Client: The target is a serine kinase from Eubacteriales, possibly just one domain of it: MVEKTVLLGKISDVKEFVKTVSEYGCDVDLISGKYIVDAKSIMGIFSLDLSKPILMRADCAEGDPLLADIDKFIFTAD

The starting antibody Fv is: VH: QVQLQQSGTELVMPGASVKMSCKASGYTSTKVFFHWVKQRPGQGLEWIGSIFLANGLTSHNEKFKGKATLTVDESSSTAYMQLSSLTSEDSAVYFCSRSEDEDFAMDYWGQGTSVTVSS VL: DIVLTQSPAILSVSPGERVSFSCRASQNVGDHLHWYQQRTNESPRLIIKYTSTLESGIPSRFSGSGSGTDFTLSINSVESEDIADYYCQQGLSDPETFGGGTKLELK

Folding the sequences together gives this model.
């Protein structure tokens, strides 16, 4: 189980994120407050508050290629 | 049944701006995308940009960035497009459409707004 | 950008004939390819989504097939009301794109 914070600030970011995540078999969730949505569901993601960074949980290993492929969306405050 | 009603024909001078509207009526969810599509006379279809009704999140064709500004009014289920610095190349019919699915299939279309920029 | 190339530009047929429209994508779009009909002086109308799913109210003479980069729209017995321009479209990757269209006309 890997946790990251992602920022999806425009429609094209969400499209690309979902497309990328969907190429992998591991379960990926996005969590915003009490809402948990499947990261492979584009309409579910659009129901979240996308103006701020979103917690991502992936049921995959720390070195999974998925994490490298979504690196552009990963938000790090520092 | 969903209907998209677009604002009327625009006849304008070069350099002006126009703001057109697209109002969804019938049964409408706020979890919808509005799309704007340009068609010049005798030409094909060109995507301008999209906007999500519920939160105003946008995407633009780079070709139209700076030309087209997209907004929505969620309470009235209305999408707007403003075209700025108009030239004769902007003379076209502008369609709005909507989608709800993940592959952005445009299942309802407005009747089109004709824009003519005088020479 | 994903370029959609439609061929031929014009199809001329007699009523009752079978016709096929080709759409080729410059990149793999899976099955995320949609078809629209546009009659003269009308708005486009979605007829098939996801390559092969017929929209409600569209006659069963219309069908779609293909995958990846090579897609076909077919009408198994053309009627006069089918005279229109036909466009393929993808929204999987931005910018969203349409093919250049194929005009169907009667001989």
């Amino acid at each position: 189980m890997v946790e990251k914070t992602v920022l999806l600030g425009k429609i094209s970011d969400v499209k690309e994120f979902v497309k990328t995540v969907s190429e992998y078999g591991c379960d990926v969730d996005l969590i915003s407050g009490k809402y948990i949505v499947d990261a492979k569901s584009i309409m579910g993601i659009f129901s979240l508050d996308l103006s701020k960074p979103i917690l991502m949980r992936a049921d995959c290993a720390e070195g999974d290629p998925l994490l490298a492929d979504i690196d552009k969306f990963i938000f790090t405050a520092d | 049944q969903v209907q998209l009603q677009q604002s009327g024909t625009e006849l304008v001078m070069p350099g002006a701006s126009v703001k057109m509207s697209c109002k969804a009526s019938g049964y409408t969810s706020t979890k919808v995308f509005f799309h704007w599509v340009k068609q010049r006379p005798g030409q094909g279809l060109e995507w301008i940009g999209s906007i999500f009704l519920a939160n105003g999140l946008t995407s633009h064709n780079e070709k139209f960035k700076g030309k087209a500004t997209l907004t929505v009014d969620e309470s009235s289920s209305t999408a707007y497009m403003q075209l700025s610095s108009l030239t004769s190349e902007d003379s076209a019919v502008y369609f709005c459409s909507r989608s709800e699915d993940e592959d952005f299939a445009m299942d309802y279309w407005g009747q089109g707004t004709s824009v003519t920029v005088s020479s | 950008d994903i370029v959609l190339t439609q061929s031929p530009a014009i199809l001329s047929v007699s009523p009752g004939e079978r016709v096929s429209f080709s759409c080729r994508a410059s990149q793999n779009v899976g099955d995320h390819l949609h078809w629209y009909q546009q009659r003269t002086n009308e708005s486009p109308r979605l007829i098939i989504k996801y390559t092969s799913t017929l929209e409600s109210g569209i006659p069963s003479r219309f069908s779609g097939s293909g995958s990846g980069t090579d897609f076909t729209l077919s009408i198994n017995s053309v009627e006069s009301e089918d005279i229109a321009d036909y466009y393929c479209q993808q929204g999987l990757s931005d910018p969203e794109t349409f093919g250049g269209g194929t005009k169907l006309e009667l001989k």

What does the site look like?

Consultant: Every structure and outcome here is computed, with nothing measured. Numbering runs sequentially along each chain. Heavy-chain F33, F52, L57 and F104 cover a hydrophobic patch formed by target I11, I42, M43 and F46, while heavy-chain T58 makes a backbone-to-backbone hydrogen bond with I11. Target K15 forms salt bridges with light-chain D94 and E96 and a hydrogen bond with the backbone of light-chain G91.

Client: Would heavy-chain F52M, L57F and F104Y together tighten or loosen the grip on the target?

Consultant: Loosen it greatly, by prediction. The original residues touch the hydrophobic patch from CDR-H2 and CDR-H3, and the variant has no reliable placement on the target. Reshaping all three may spoil the fit, but no single replacement can be blamed.

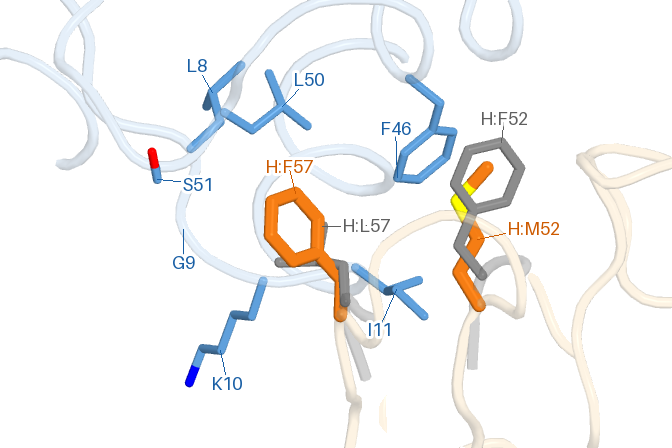
Heavy-chain L57F and F52M near target I11, F46 and L50, with old side chains gray, new ones orange and target residues blue. Throughout, dashed lines are the polar contacts of just the one model drawn; only those that persist from model to model count as bonds in the text.

Client: Would heavy-chain I51V make a stronger or weaker binder?

Consultant: Neither; predicted binding is comparable. Both side chains only graze target I11, so losing a methyl group probably costs little. The parent sequence, meaning the best so far, stays unchanged.

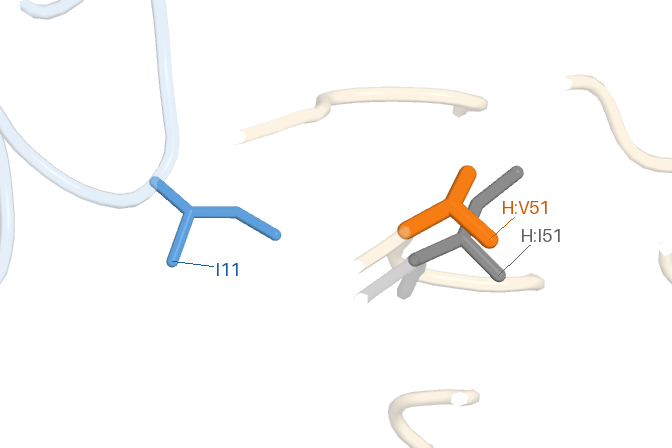
Heavy-chain I51V beside target I11.

Client: Is binding preserved, improved or reduced following heavy-chain F52Y?

Consultant: Preserved, in the prediction. Phenylalanine rests against target M43 and F46, whereas tyrosine keeps only F46. The added hydroxyl brings no evident benefit, and the parent sequence keeps phenylalanine.

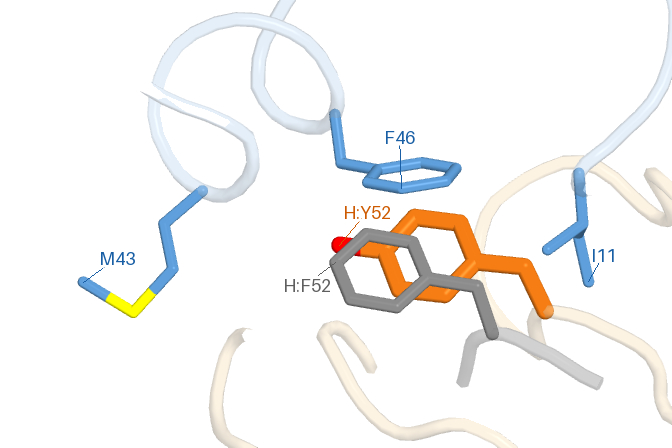
Heavy-chain F52Y with target I11, M43 and F46.

Client: Would you expect heavy-chain K31M to destabilise the complex?

Consultant: No, I expect it to be stabilised. Lysine in this CDR-H1 position hardly reaches target M43 and S47, while methionine settles against both and F46. An uncharged, flexible side chain plausibly suits this largely nonpolar surface. Heavy-chain L57 also gains target L50, and heavy-chain S59 hydrogen-bonds to the backbone of target S12. K31M joins the parent sequence.

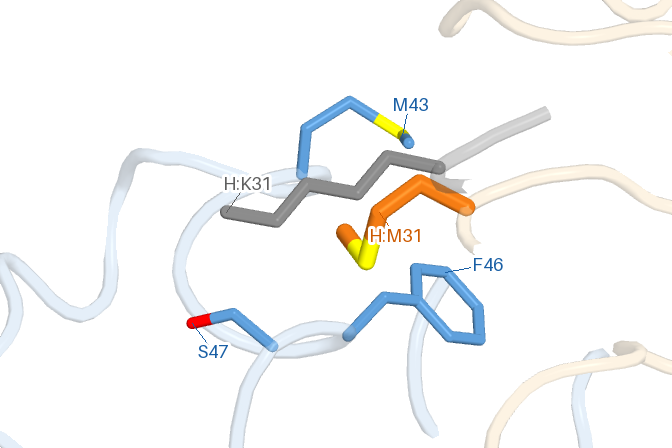
Heavy-chain K31M with target M43, F46 and S47.

Client: Would heavy-chain L57I tighten or loosen the grip?

Consultant: Neither, as modelled. Leucine touches target F46 and L50, and isoleucine touches I11 and F46. That looks like an even trade of hydrophobic contacts, and leucine stays.

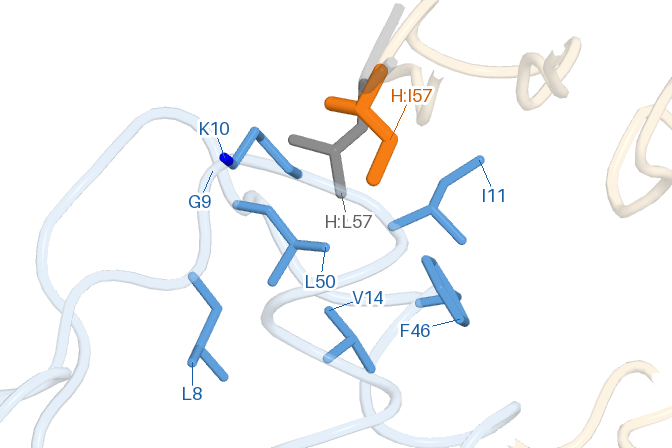
Heavy-chain L57I among target I11, F46 and L50.

Client: With heavy-chain F33E and S59A plus light-chain G91A, is the variant stronger or weaker?

Consultant: Much weaker, by prediction, with no dependable bound arrangement. In the parent sequence, heavy-chain F33 lies against target I11, M43 and F46, heavy-chain S59 bonds to target S12, and light-chain G91 to target K15. Putting a charge into the hydrophobic patch is a plausible cause, though the three effects cannot be separated. None is kept.

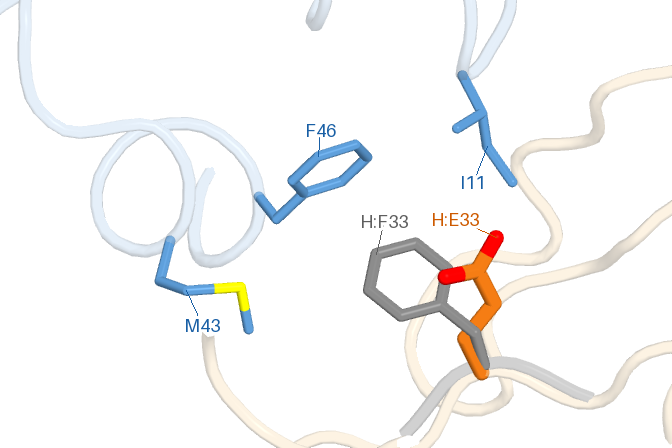
Heavy-chain F33E, overlaid on the earlier design's pose, with target I11, M43 and F46.

Client: Does heavy-chain I51F preserve, improve or reduce binding?

Consultant: It reduces predicted binding. Phenylalanine only brushes target I11, as isoleucine does, so the contacts don't explain it. Since valine is tolerated, the ring may be too bulky for this part of CDR-H2. Isoleucine stays.

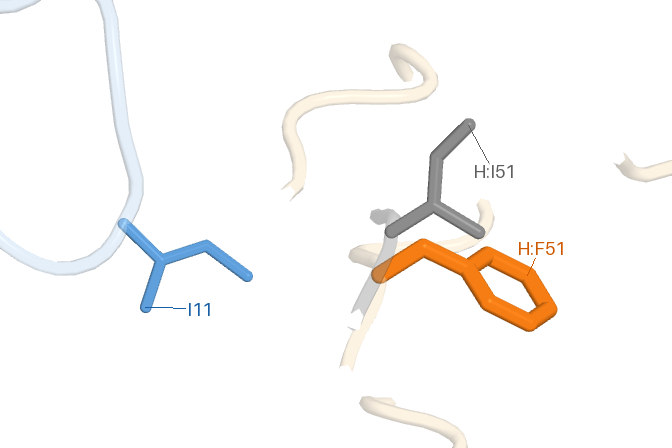
Heavy-chain I51F beside target I11.

Client: Would heavy-chain F104W destabilise the complex?

Consultant: No, computed stability is about the same. Tryptophan keeps phenylalanine's contacts with target K15 and I42 and adds I11, but heavy-chain L57 loses target L50. The larger ring seems to fit without net gain, and is not carried forward.

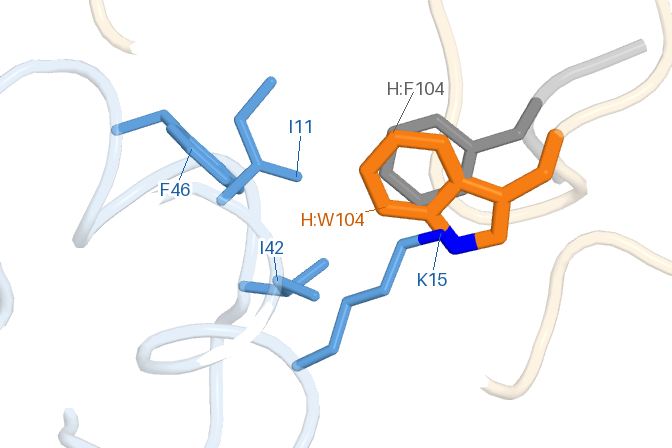
Heavy-chain F104W with target I11, K15, I42 and F46.

Client: Would light-chain S93L tighten or loosen the hold?

Consultant: Tighten it, the prediction says. Serine in this CDR-L3 position has no consistent target contact, whereas leucine lies against target E16 and K19. Though charged at their tips, both have hydrocarbon stems that leucine can plausibly cover. Light-chain L92 also gains target K19, and heavy-chain F52 and E102 pick up target M43 and S41 respectively, while heavy-chain L57 loses target L50. S93L is kept.

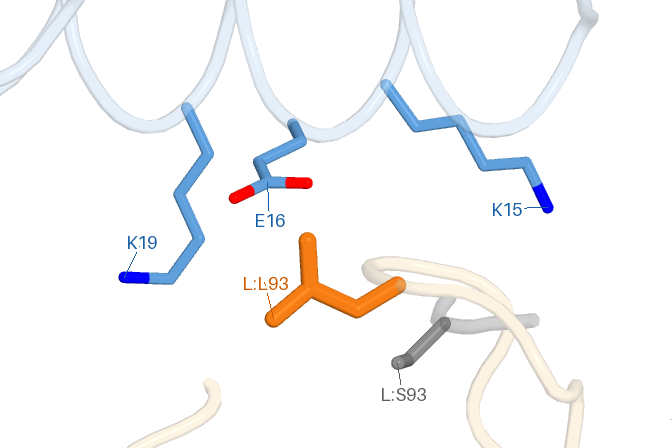
Light-chain S93L with target K15, E16 and K19.

Client: On this parent sequence, would heavy-chain L57I give a stronger or weaker binder?

Consultant: Neither; modelled binding is comparable. Both residues touch target K10, I11 and F46, with isoleucine exchanging G9 for L50. Leucine again stays.

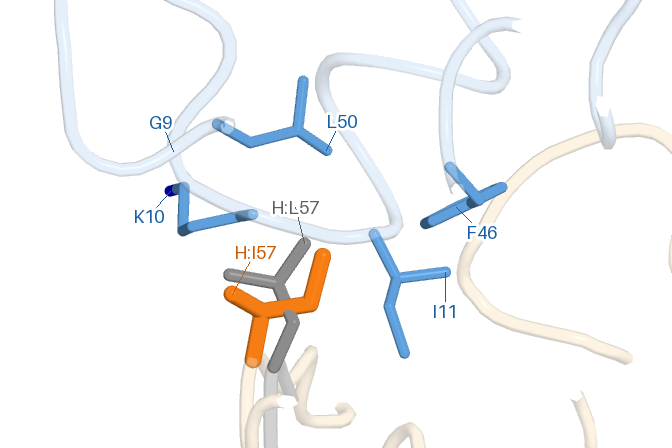
Heavy-chain L57I with target G9, K10, I11, F46 and L50.

Client: Is binding preserved, improved or reduced after heavy-chain N55T?

Consultant: Improved, as computed. Asparagine skims target F46, threonine makes no lasting target contact, and heavy-chain E102 loses target S41, so the contacts don't account for the gain. An effect on the shape of CDR-H2 is possible. N55T enters the parent sequence.

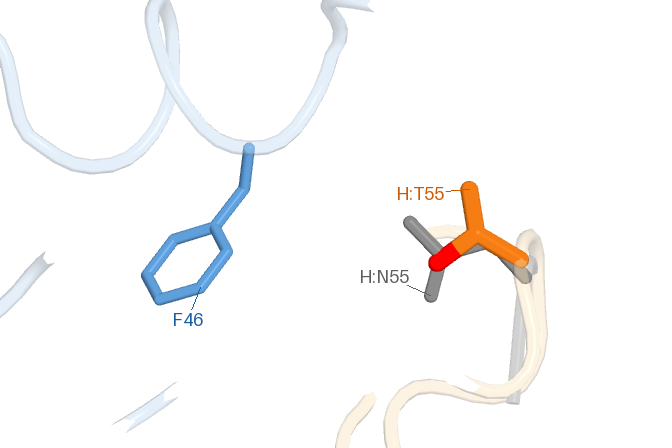
Heavy-chain N55T near target F46.

Client: Would you expect light-chain D31R to destabilise the complex?

Consultant: No, it is predicted to stabilise it. Neither residue in this CDR-L1 position touches the target consistently. Reversing the charge might help through longer-range electrostatics, but that is conjecture. The replacement is carried forward.

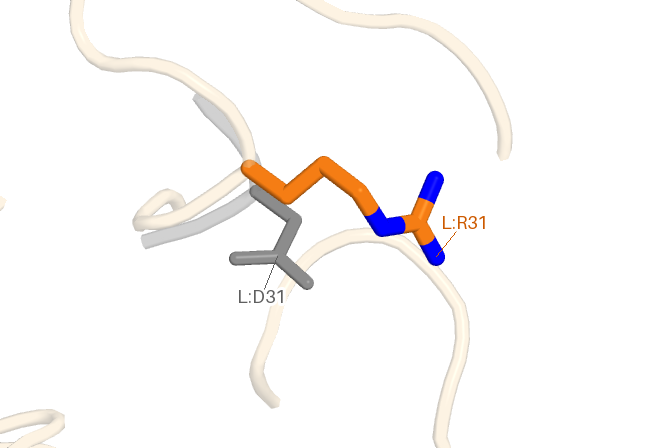
Light-chain D31R, with no target residue close enough to draw.

Client: Would heavy-chain S50Q, L57I and T58D together tighten or loosen the grip?

Consultant: Tighten it, as modelled. Heavy-chain Q50 presses against target I11, which serine scarcely reaches. Heavy-chain I57 adds target G9 and L50 to leucine's K10, I11 and F46, and heavy-chain D58 retains the backbone bond to target I11. Heavy-chain M31 and S59 gain packing against target M43 and S12 respectively, while light-chain D94 loses a hydrogen bond to that serine's backbone. Fuller coverage around target I11 may explain the gain, but no replacement earns the credit alone. All three are kept.

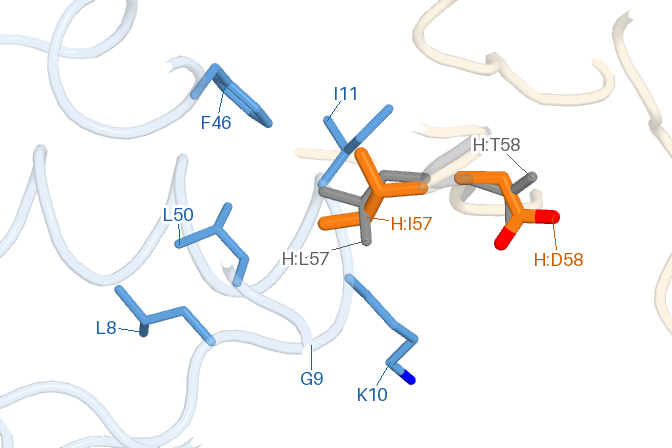
Heavy-chain L57I and T58D with target G9, K10, I11, F46 and L50.

Client: If heavy-chain D58N were made, would you call the result stronger or weaker?

Consultant: Weaker, by prediction. The backbone hydrogen bond to target I11 gives way to a glancing touch. Threonine also supports that bond, so it does not require a negative charge; asparagine may subtly shift the backbone. Aspartate stays.

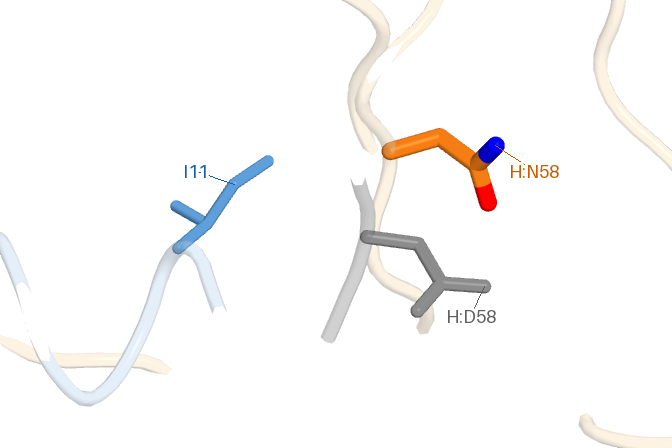
Heavy-chain D58N beside target I11.

Client: Is binding preserved, improved or reduced following light-chain L93S?

Consultant: Sharply reduced, in the prediction. Returning to serine gives up the contacts with target E16 and K19, and heavy-chain I57 also loses target G9, F46 and L50. This suggests that the leucine helps seat the whole Fv, and it stays.

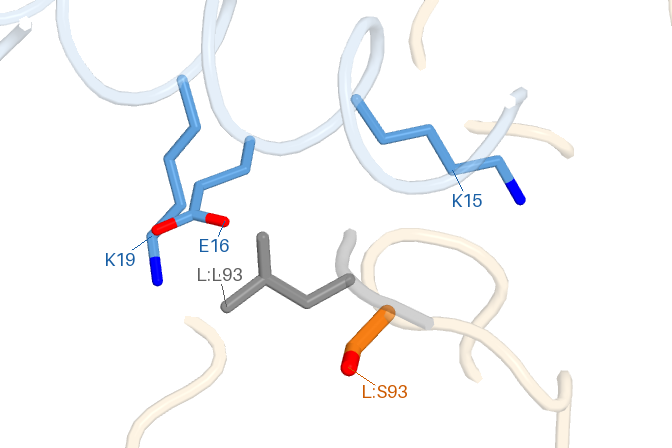
Light-chain L93S with target K15, E16 and K19.

Client: Which design comes out best overall?

Consultant: The one carrying heavy-chain K31M, S50Q, N55T, L57I and T58D with light-chain D31R and S93L. It is predicted to bind far better than the start, with a confidently modelled interface.

Its sequence is: VH: QVQLQQSGTELVMPGASVKMSCKASGYTSTMVFFHWVKQRPGQGLEWIGQIFLATGIDSHNEKFKGKATLTVDESSSTAYMQLSSLTSEDSAVYFCSRSEDEDFAMDYWGQGTSVTVSS VL: DIVLTQSPAILSVSPGERVSFSCRASQNVGRHLHWYQQRTNESPRLIIKYTSTLESGIPSRFSGSGSGTDFTLSINSVESEDIADYYCQQGLLDPETFGGGTKLELK

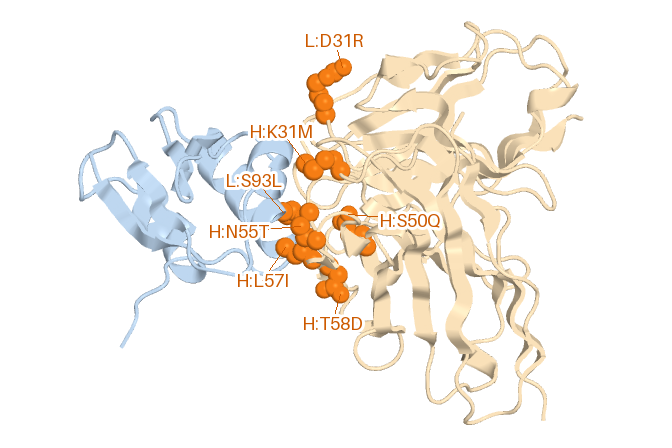
The whole final complex, with the target pale blue, the binder pale orange and side chains that differ from the start as orange spheres.

Client: So what does this target want from a binder?

Consultant: The predictions favor nonpolar cover over target I11, I42, M43 and F46, supplied by aromatic rings at heavy-chain 33, 52 and 104, methionine at 31, and leucine or isoleucine at 57. Heavy-chain Y52 and W104 are each tolerated without gain. Around target I11, they favor heavy-chain Q50, I57 and D58 as a set, with the backbone hydrogen bond intact.

The favored light chain holds target K15 through acidic side chains at 94 and 96 and the backbone at 91, and places leucine at 93 against target E16 and K19. Heavy-chain T55 and light-chain R31 are also preferred, despite lacking steady target contacts.

The predictions argue against phenylalanine at heavy-chain 51, asparagine at heavy-chain 58 and especially serine at light-chain 93. They also strongly disfavor two combinations that disturb the hydrophobic cover: heavy-chain F52M, L57F and F104Y, and heavy-chain F33E and S59A with light-chain G91A.